The target is a YdeI/OmpD-associated family protein from Sphingomonas.

Target sequence: MPDASFEIALPFDQKTVFGRTRAPVLVTINGHSWRSTVTTIGGTPWLPLRQSNREAAGVREGVAMEVTVTLDTAPRSVDPPEDLRAAIEAAGAWPAWKKLSFTHQREHVEAIEGAKKPETRARRIAKCVAMLSA

Starting antibody, heavy-chain and light-chain variable domains: VH: EVKLVESGGGLVQPGGSLSLSCAASGFTFSDFPMTWVRQPPGKALEWLALIFSKSGGETTEYSASVKGRFTISRDNSQSILYLQMNALRAEDSATYYCTRIYSDENGMDYWGQGTTLTVSS VL: DIQMTQSPASLSVSVGETVTITCRATKNIDEELAWYQQKQGRSPQLLVYAASDLADGVPSRFSGSGSGTQFSLRINSLQSEDFGNYYCQHGYKFPLTFGGGTKLEIK

Predicted complex (target, then binder):
């Protein structure tokens, strides 16, 4: 994982609420929404909040904010942006992309889309494709 | 690139104390739960302790084998994980690994190279 | 506490064969099971999480399955680099526990 992750403790037991310890969810903070997975760590319910999503949602330490978490019934896949998709296809790496977990697909897309400079975006795309082609 | 590097292992007498550290780089350390896992020579892996991320309140959990004797802690400003080990016994002799938990996977996705503790009289 | 029992304790198999290693939990752990590979003299590496999901970079010849109390790791078309020790580990409830390990020897 090249980028930092952030996690928050959930105030509820996801197995009781969603019927399973691992639940696909849609998370919304300050109008920014993304797909994630509620998990457990030794029985402690947990929702990761990655740096790219923290930045996109404007999350700041010590600032209270409303978090909405809903069960995500959509198929578990991530649509890569057109430039990433083209690079994956040009390298013949689409089968490898499809074998990545939803979480890792999401992390790659979020890291690429969070790049502010075009050269940073290009480097992150190249890194993703290189990993898939290994 | 994520890296975890343990240090502080050595030879200690029974009843002694030793502090291990784990230097982390390549990720936002404070965002991740961290654990210590040990492996006696030729034996299975044993989980020892976990400390939650900053957002998780940095709460701690211990295995029964070390509870009360070992203390896990973290310095998020320096990205260092610690294990203070007191009242050491011969059965504590092992290689000690620092690991990161990636919460989406509920798995120990990165491991250090390990540092070796020998407790002998 | 939840105990993990692995079998077999050791295996000796030839390159190209298919291997199945099992792990049994004494209580339900849903799908909160991980598999690790540890080659001689090296640190463990995560292979499988959530019972059946492959970690990044893990070859597709590895697959995990199971839920509840019964779990398996399958290695198809075994390669020489696959020898070493394999451990399961549950993350369902503290304390976290590992199985006793399975030593895979290539012959």
């Amino acid at each position: 994982m090249p980028d930092a992750s952030f996690e928050i403790a959930l105030p509820f037991d996801q197995k009781t609420v969603f019927g399973r310890t691992r639940a696909p969810v849609l998370v919304t903070i300050n109008g920014h929404s993304w797909r994630s997975t509620v998990t457990t760590i030794g029985g402690t319910p947990w929702l990761p909040l990655r740096q790219s999503n923290r930045e996109a949602a404007g999350v700041r330490e010590g600032v209270a904010m409303e978090v909405t978490v809903t069960l995500d019934t959509a198929p578990r896949s991530v649509d890569p942006p057109e430039d990433l998709r083209a690079a994956i296809e040009a390298a013949g790496a689409w089968p490898a992309w499809k074998k990545l977990s939803f979480t890792h697909q999401r992390e790659h897309v979020e890291a690429i889309e969070g790049a502010k400079k075009p050269e940073t975006r290009a480097r992150r795309i190249a890194k993703c494709v290189a990993m898939l082609s290994a | 690139e994520v890296k975890l590097v343990e240090s502080g292992g050595g030879l200690v007498q029974p009843g002694g104390s030793l502090s291990l550290s784990c230097a982390a780089s390549g990720f936002t350390f404070s965002d991740f739960p961290m654990t210590w896992v040990r492996q006696p020579p030729g034996k299975a892996l044993e989980w020892l302790a976990l400390i939650f991320s900053k957002s998780g309140g940095e709460t701690t959990e211990y295995s029964a084998s070390v509870k009360g004797r070992f203390t896990i802690s973290r310095d998020n400003s320096q990205s260092i994980l610690y294990l203070q080990m007191n009242a050491l016994r011969a059965e504590d002799s092992a290689t000690y690994y620092c690991t990161r938990i990636y919460s989406d996977e509920n798995g120990m996705d990165y491991w250090g190279q390990g540092t070796t503790l020998t407790v002998s009289s | 506490d939840i105990q993990m029992t692995q079998s077999p304790a050791s295996l000796s198999v030839s390159v190209g064969e298919t291997v199945t290693i099992t792990c049994r939990a004494t209580k339900n752990i849903d799908e909160e099971l991980a598999w690790y590979q540890q080659k001689q003299g090296r640190s463990p590496q995560l292979l499988v999480y959530a019972a059946s999901d492959l970690a990044d970079g893990v070859p597709s010849r590895f697959s995990g399955s199971g839920s509840g109390t019964q779990f398996s790791l399958r290695i198809n078309s075994l390669q020489s680099e696959d020898f070493g020790n394999y451990y399961c580990q549950h993350g369902y409830k503290f304390p976290l526990t590992f199985g006793g390990g399975t030593k895979l020897e290539i012959k």

Every structure here is computed rather than measured, and each change in binding reflects how a structure prediction model rates the interface of that variant.

The first mutant carries D31S plus F52Y in the heavy chain, numbered, like all residues here, sequentially along its own chain. With D31S plus F52Y, this binder is predicted to grip the target worse than the starting design, which therefore remains the baseline. Asp31 lies in CDR-H1 and Phe52 in CDR-H2. The model settles on no reliable placement of the antibody either before or after the replacements, so there are no contacts from which to explain the drop.

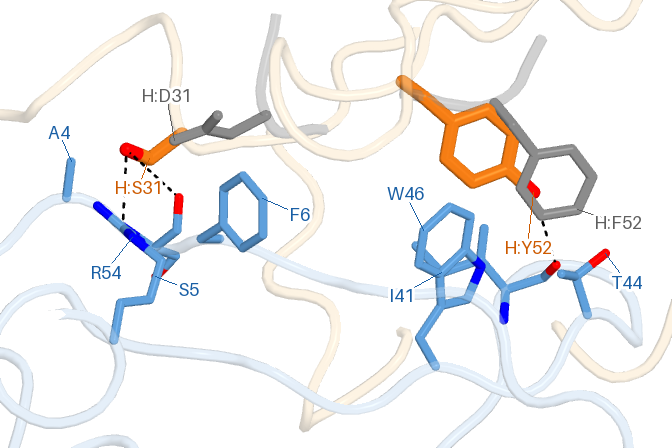
Heavy-chain D31S plus F52Y, with the old side chains in gray, the new ones in orange and target residues including Phe6, Ile41 and Trp46 in blue. The close-ups each come from a single predicted structure, whose polar contacts are dashed; only those that persist from model to model count as bonds in the text.

The next mutant combines heavy-chain T28V, in CDR-H1, with S55R, in CDR-H2. Taken together, T28V plus S55R appears to favor binding strongly in the model, and this mutant becomes the baseline. A defined interface now emerges. Val28 pairs backbone to backbone with the target's Asp3 and touches Ala4. The Arg55 side chain hydrogen-bonds to the backbone of Ser5, lies over Phe6 and forms a salt bridge with Glu61. The positive charge opposite Glu61 probably helps, although this mutant alone cannot divide the credit.

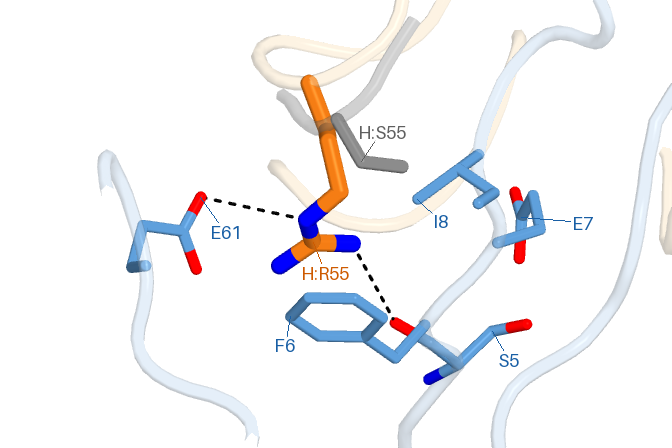
Heavy-chain S55R, shown with target residues Ser5, Phe6 and Glu61.

Four heavy-chain replacements follow: F27S in CDR-H1, L50M and R55Y in CDR-H2, and Y102L in CDR-H3. The predicted consequence of F27S plus L50M plus R55Y plus Y102L is severely weakened binding, and the baseline stands. There, Phe27 rests on Asp3, Leu50 only grazes Ile41, Tyr102 covers Pro2, and Arg55 makes the contacts just described. In the mutant the model loses its defined pose altogether. Tyrosine cannot replace arginine's charge opposite Glu61, which may contribute, but the four changes are not separated.

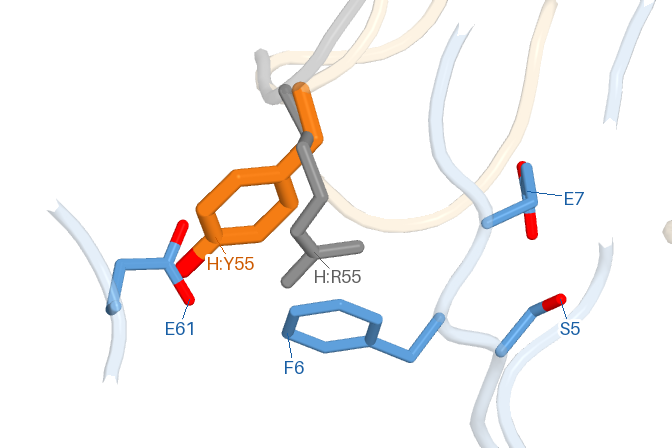
Heavy-chain R55Y, laid onto the earlier design's pose, with target residues Ser5, Phe6, Glu7 and Glu61.

Another mutant joins heavy-chain S53N (CDR-H2), S103F and E105Q (both CDR-H3) to light-chain L54V (CDR-L2). With S53N plus S103F plus E105Q plus L54V in place, the binder is predicted to outbind the baseline, and it takes over that role. Ser53 merely brushes Glu7, whereas Asn53 hydrogen-bonds to it. Residue 103 keeps its backbone hydrogen bond to Thr39 and its contacts with Glu7 and Ile41, and phenylalanine adds Trp46. Residue 105 gives up a backbone hydrogen bond to Arg22, while Val54 gains one to His104. Elsewhere, Arg55 adds a salt bridge with Glu7. The larger aromatic ring at 103 plausibly suits Ile41 and Trp46, but the gain belongs to the set.

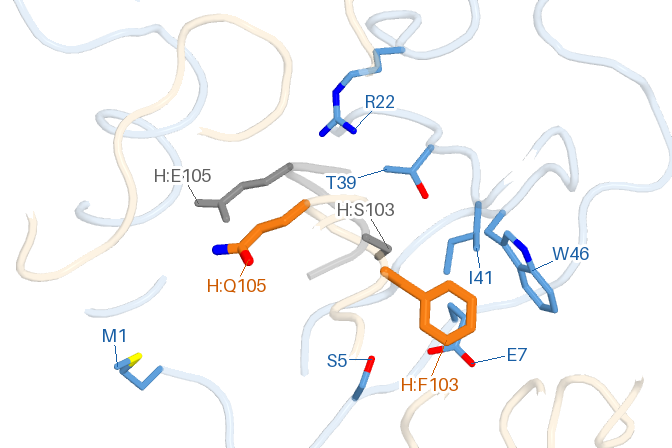
Heavy-chain S103F plus E105Q, with target residues including Glu7, Arg22, Ile41 and Trp46.

Attention turns to the light chain, with D30T in CDR-L1 and F94Y in CDR-L3. All told, the D30T plus F94Y variant is expected to bind the target far more weakly, so the baseline is unchanged. In the baseline, Asp30 forms a salt bridge with Lys15 and hydrogen-bonds to both the side chain and the backbone of Thr21. Phe94 lies against Ile41 and Gly42 and pairs with Gly42 through its backbone. No dependable pose survives the replacements. Threonine has no negative charge to offer Lys15, a likely part of the loss.

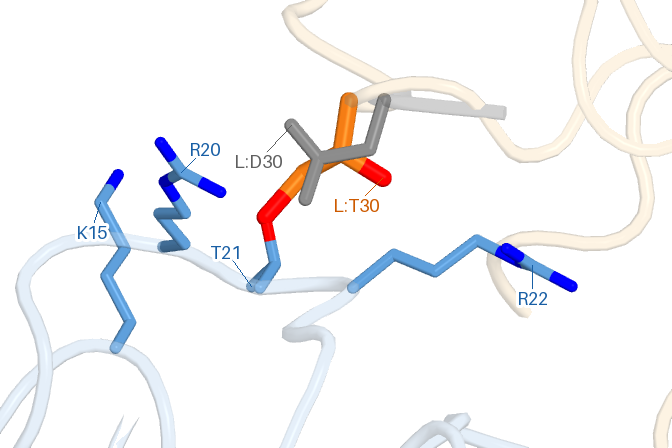
Light-chain D30T, with target residues Lys15, Arg20, Thr21 and Arg22.

The following mutant carries heavy-chain G56Y, in CDR-H2, and F103T, in CDR-H3. The G56Y plus F103T variant is set against the baseline, and its predicted binding is found to be far inferior; the baseline is retained. Gly56 hardly meets Trp46, while Tyr56 covers Glu7, Ala9, Thr44 and Trp46 and hydrogen-bonds to the backbone of Pro45. Thr103 keeps the Thr39 bond and gains one to Trp46, but leaves Glu7. Light-chain Asp30 also moves off Lys15. The added contacts do not explain the fall; the missing aromatic ring at 103 may be part of it.

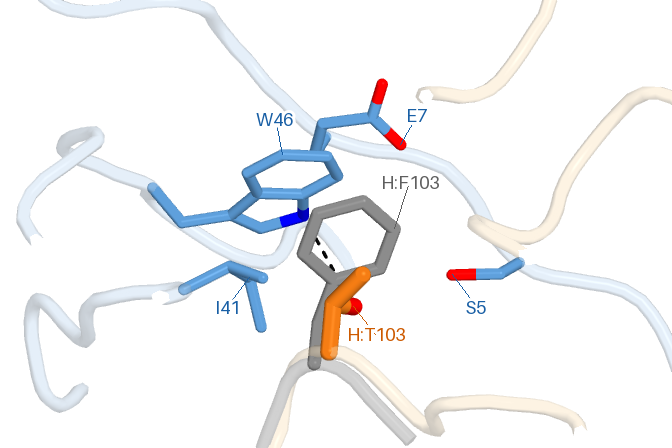
Heavy-chain F103T, with target residues Ser5, Glu7, Ile41 and Trp46.

Two neighbors in CDR-H3 change next, as heavy-chain Y102D plus F103S. With Y102D plus F103S, this binder is predicted to grip the target much worse, and the baseline holds. Tyr102 covers Pro2, but Asp102 ends up near the target's Glu107, a residue of like charge. Ser103 preserves the Thr39 bond and the Ile41 contact while losing Glu7 and Trp46. Arg100 also loses its hydrogen bond to the backbone of Pro2. Repulsion between the two acids may add to the cost, though the two replacements are not tested apart.

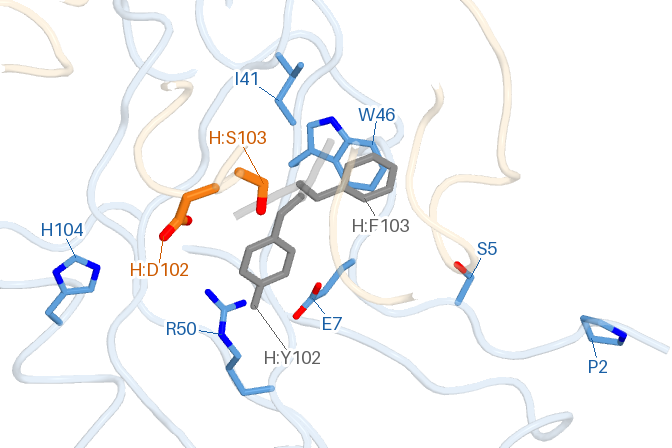
Heavy-chain F103S plus Y102D, with target residues including Pro2, Glu7, Ile41 and Trp46.

A single heavy-chain replacement, V28T, restores the original residue in CDR-H1. Taken on its own, V28T appears to be binding-neutral in the predictions, and the baseline keeps Val28. The backbone pairing with Asp3 and the contact with Ala4 both persist, and the threonine side chain adds a hydrogen bond to the backbone of Asp3. Since the main contacts are shared, either residue seems to serve here. This also suggests that T28V contributes little to the earlier gain it shares with S55R.

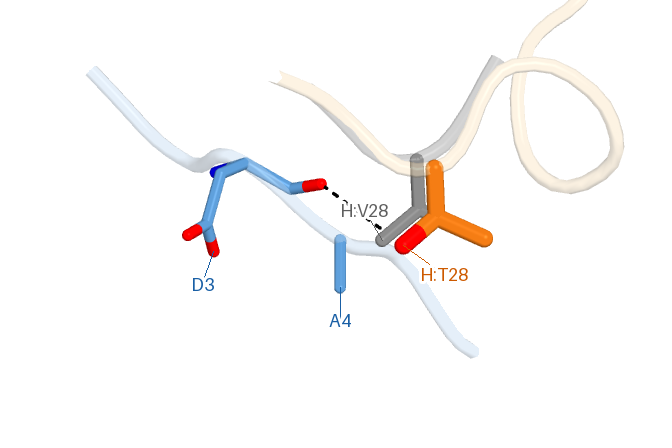
Heavy-chain V28T, with target residues Asp3 and Ala4.

CDR-H1 changes again in the mutant with heavy-chain G26Y and P33R. The modelled consequence of G26Y plus P33R is drastically weakened binding, leaving the baseline in place. Gly26 sits at the edge of Asp3 and Pro33 at the edge of Ile41, each making only slight contact. With the replacements, the model no longer finds a trustworthy pose. Both new side chains are much larger than the old ones, so crowding is a reasonable suspicion.

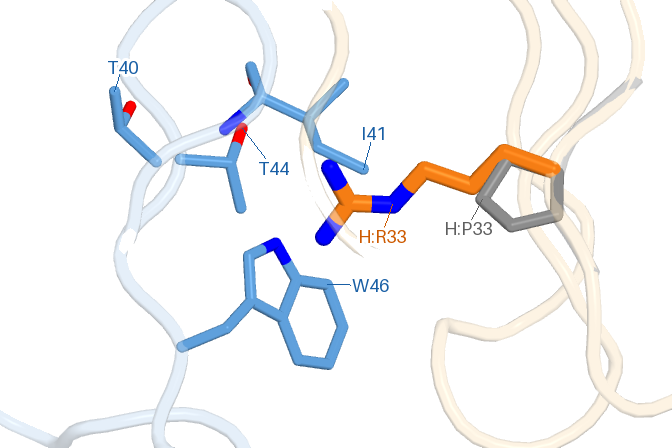
Heavy-chain P33R, laid onto the earlier design's pose, with target residues Thr40, Ile41, Thr44 and Trp46.

In the light chain, Y92N alters CDR-L3 alone. With Y92N in place, the binder is predicted to underperform the baseline, which is kept. Both residues pair with Gly43 through the backbone, but only tyrosine also covers Thr21. At a distance, heavy-chain Tyr102 leaves Pro2 and Tyr110 leaves Met1, while Arg100 exchanges its Pro2 hydrogen bond for a salt bridge with Asp3. Asparagine is smaller and has no ring to lay over Thr21, which probably accounts for some of the loss.

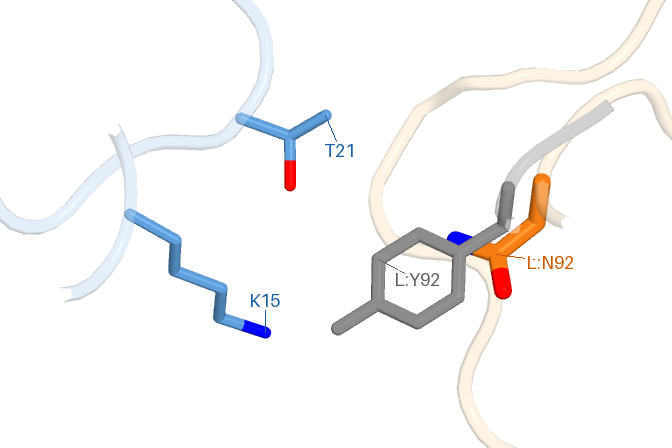
Light-chain Y92N, with target residues Lys15 and Thr21.

A broader mutant brings together heavy-chain D31S, F52Y and Y102D with light-chain E32D, in CDR-L1. All told, the D31S plus F52Y plus Y102D plus E32D variant is predicted to bind the target far more weakly, and the baseline stays. Ser31 retains Asp31's contact with Ser5 and the hydrogen bond to its backbone. Tyr52 gains a hydrogen bond to the backbone of Ile41 but no longer covers Ile41 or Thr44, only Trp46. Asp102 finds no lasting partner. Light-chain Asp32 keeps a hydrogen bond to Thr21 but loses its salt bridge with Arg22 and its contact with Thr40. Aspartate's shorter side chain probably reaches less of this surface, though the share of each change is unknown.

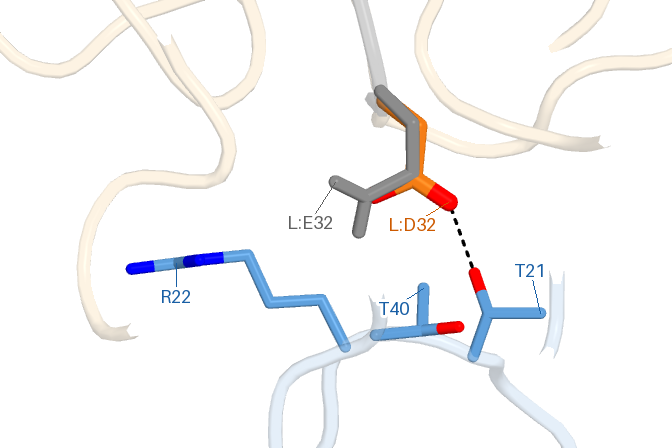
Light-chain E32D, with target residues Thr21, Arg22 and Thr40.

Heavy-chain F103D and N106E, both in CDR-H3, come next. The F103D plus N106E variant is set against the baseline, and its computed binding is found to be far inferior, so nothing is carried forward. In the baseline, Phe103 spans Glu7, Ile41 and Trp46, while Asn106 touches Thr40 and Ile41 and hydrogen-bonds to the backbone of Thr40. The mutant has no pose the model trusts. Putting a negative charge at 103, beside Glu7, is probably unfavorable, but N106E may matter as well.

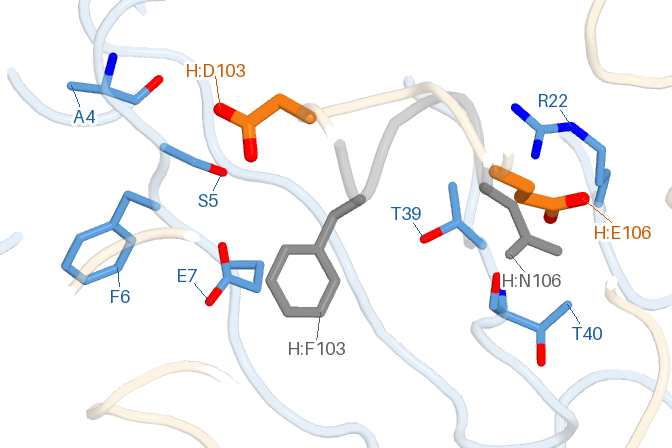
Heavy-chain F103D plus N106E, laid onto the earlier design's pose, with target residues including Glu7, Thr39 and Thr40.

Position 103 changes once more, to tryptophan, in F103W plus light-chain D56N, in CDR-L2. With F103W plus D56N, this binder is predicted to grip the target far worse, and the baseline remains. Trp103 keeps all of phenylalanine's contacts, reaches Pro48 and hydrogen-bonds to Ser5 and Glu7. Asp56 touches Met1 and hydrogen-bonds to its backbone; Asn56 does neither. Heavy-chain Tyr102 and Tyr110 also withdraw from Pro2 and Met1. The richer contacts at 103 do not explain so large a fall, and the pair leaves its source open.

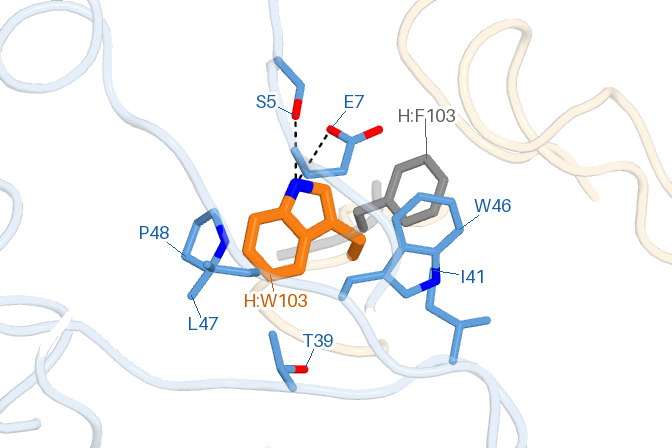
Heavy-chain F103W, with target residues including Glu7, Ile41, Trp46 and Pro48.

Heavy-chain Y102R changes one CDR-H3 residue. Taken on its own, Y102R appears to favor binding in the predictions, and the mutant becomes the baseline. Tyr102 covers Pro2, yet Arg102 has no lasting contact. Around it, Arg100 trades its Pro2 hydrogen bond for a salt bridge with Asp3, and Arg55 gives up the backbone of Ser5 to lie against Glu7. Those same shifts accompany weaker mutants, so the contacts do not explain the gain. A positive charge may simply suit this spot, where aspartate falls near Glu107.

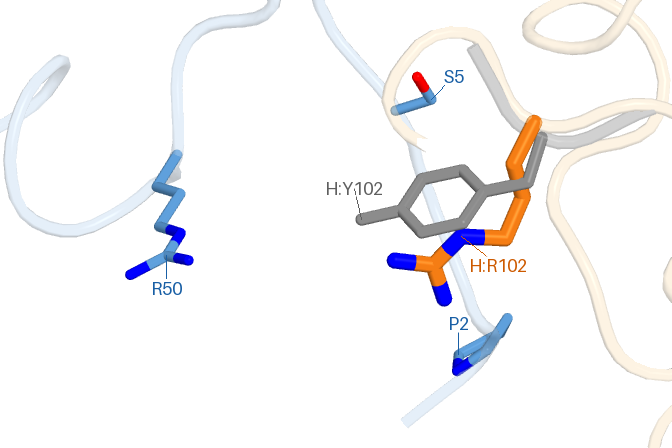
Heavy-chain Y102R, with target residues Pro2, Ser5 and Arg50.

Two lysines enter the heavy chain through V28K in CDR-H1 and N53K in CDR-H2. The predicted consequence of V28K plus N53K is heavily weakened binding, and the baseline is unchanged. Lys28 loses both the backbone pairing with Asp3 and the contact with Ala4. Lys53 replaces asparagine's hydrogen bond to Glu7 with a salt bridge, and also hydrogen-bonds to the backbone of Ser5. Meanwhile Phe27 leaves Asp3, and Arg55 no longer lies against Glu7. Lys53 may be competing with Arg55 for the same acid, though V28K could be equally costly.

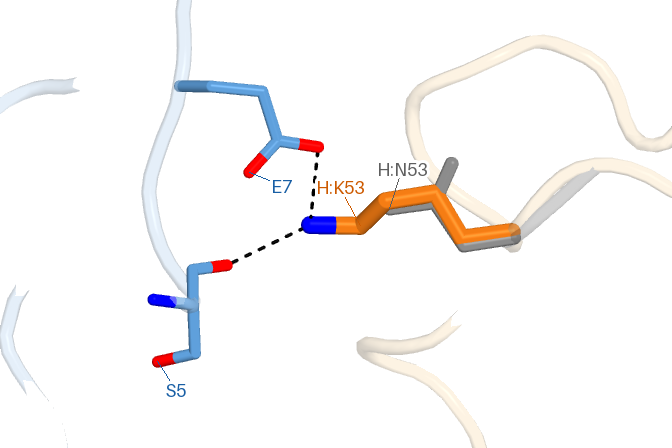
Heavy-chain N53K, with the old binder laid onto the new pose and target residues Ser5 and Glu7.

Light-chain G91L replaces the smallest residue in CDR-L3 with a bulky one. With G91L in place, the binder is predicted to underperform the baseline, which is retained. Gly91 pairs with Gly42 backbone to backbone, while Leu91 only skims it. Nearby, Phe94 loses its own pairing with Gly42 and its contact with Ile41. The leucine side chain probably crowds the close approach of the two backbones.

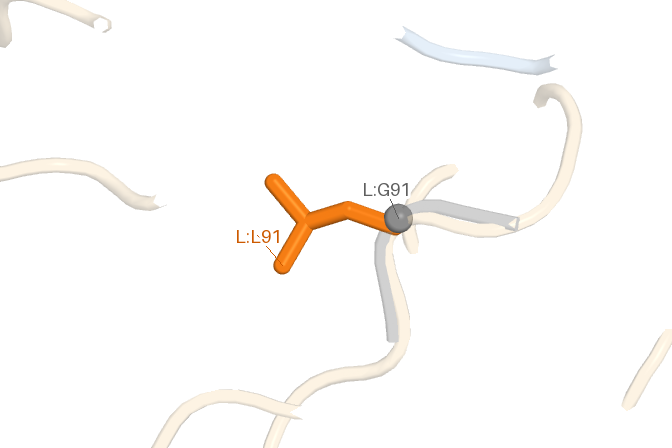
Light-chain G91L, with the old binder laid onto the new pose and no target residue close enough to be drawn.

The overall best is therefore the Y102R mutant, which also carries heavy-chain T28V, S53N, S55R, S103F and E105Q and light-chain L54V. It is predicted to bind far better than the starting antibody.

Best design, heavy and light chains: VH: EVKLVESGGGLVQPGGSLSLSCAASGFVFSDFPMTWVRQPPGKALEWLALIFNKRGGETTEYSASVKGRFTISRDNSQSILYLQMNALRAEDSATYYCTRIRFDQNGMDYWGQGTTLTVSS VL: DIQMTQSPASLSVSVGETVTITCRATKNIDEELAWYQQKQGRSPQLLVYAASDVADGVPSRFSGSGSGTQFSLRINSLQSEDFGNYYCQHGYKFPLTFGGGTKLEIK

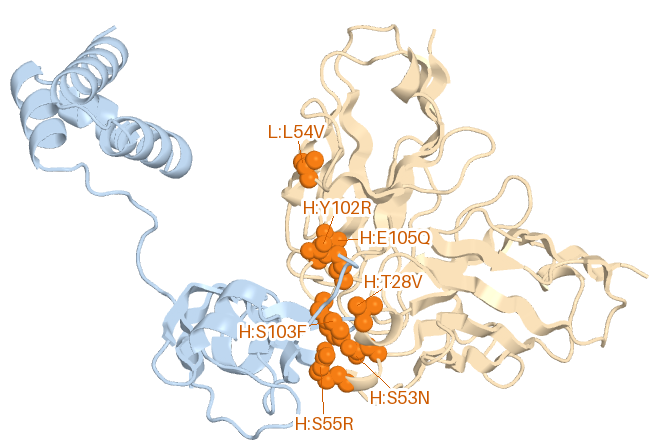
The whole final complex, with the target in pale blue, the binder in pale orange and the side chains that differ from the start as orange spheres.

For this target, the predictions favor a heavy chain with a positive side chain at 55, facing Glu7 and Glu61, and a small polar asparagine at 53, beside Glu7. Position 103 favors phenylalanine against Ile41 and Trp46: threonine, serine, aspartate and tryptophan all appear in much weaker mutants, though always with a companion change. At 102, arginine is favored over tyrosine, and aspartate is best avoided. Position 28 accepts valine or threonine, both of which keep the backbone pairing with Asp3; lysine is doubtful. In the light chain, the predictions favor an acid at 30 for Lys15, glutamate at 32 near Thr21 and Arg22, glycine at 91 for close backbone pairing, and an aromatic tyrosine at 92 over Thr21. Phenylalanine at 94 is worth keeping, though its replacement is tested only alongside D30T. Above all, the predictions warn against bulk where the backbones meet closely, and against judging a replacement by its number of contacts alone.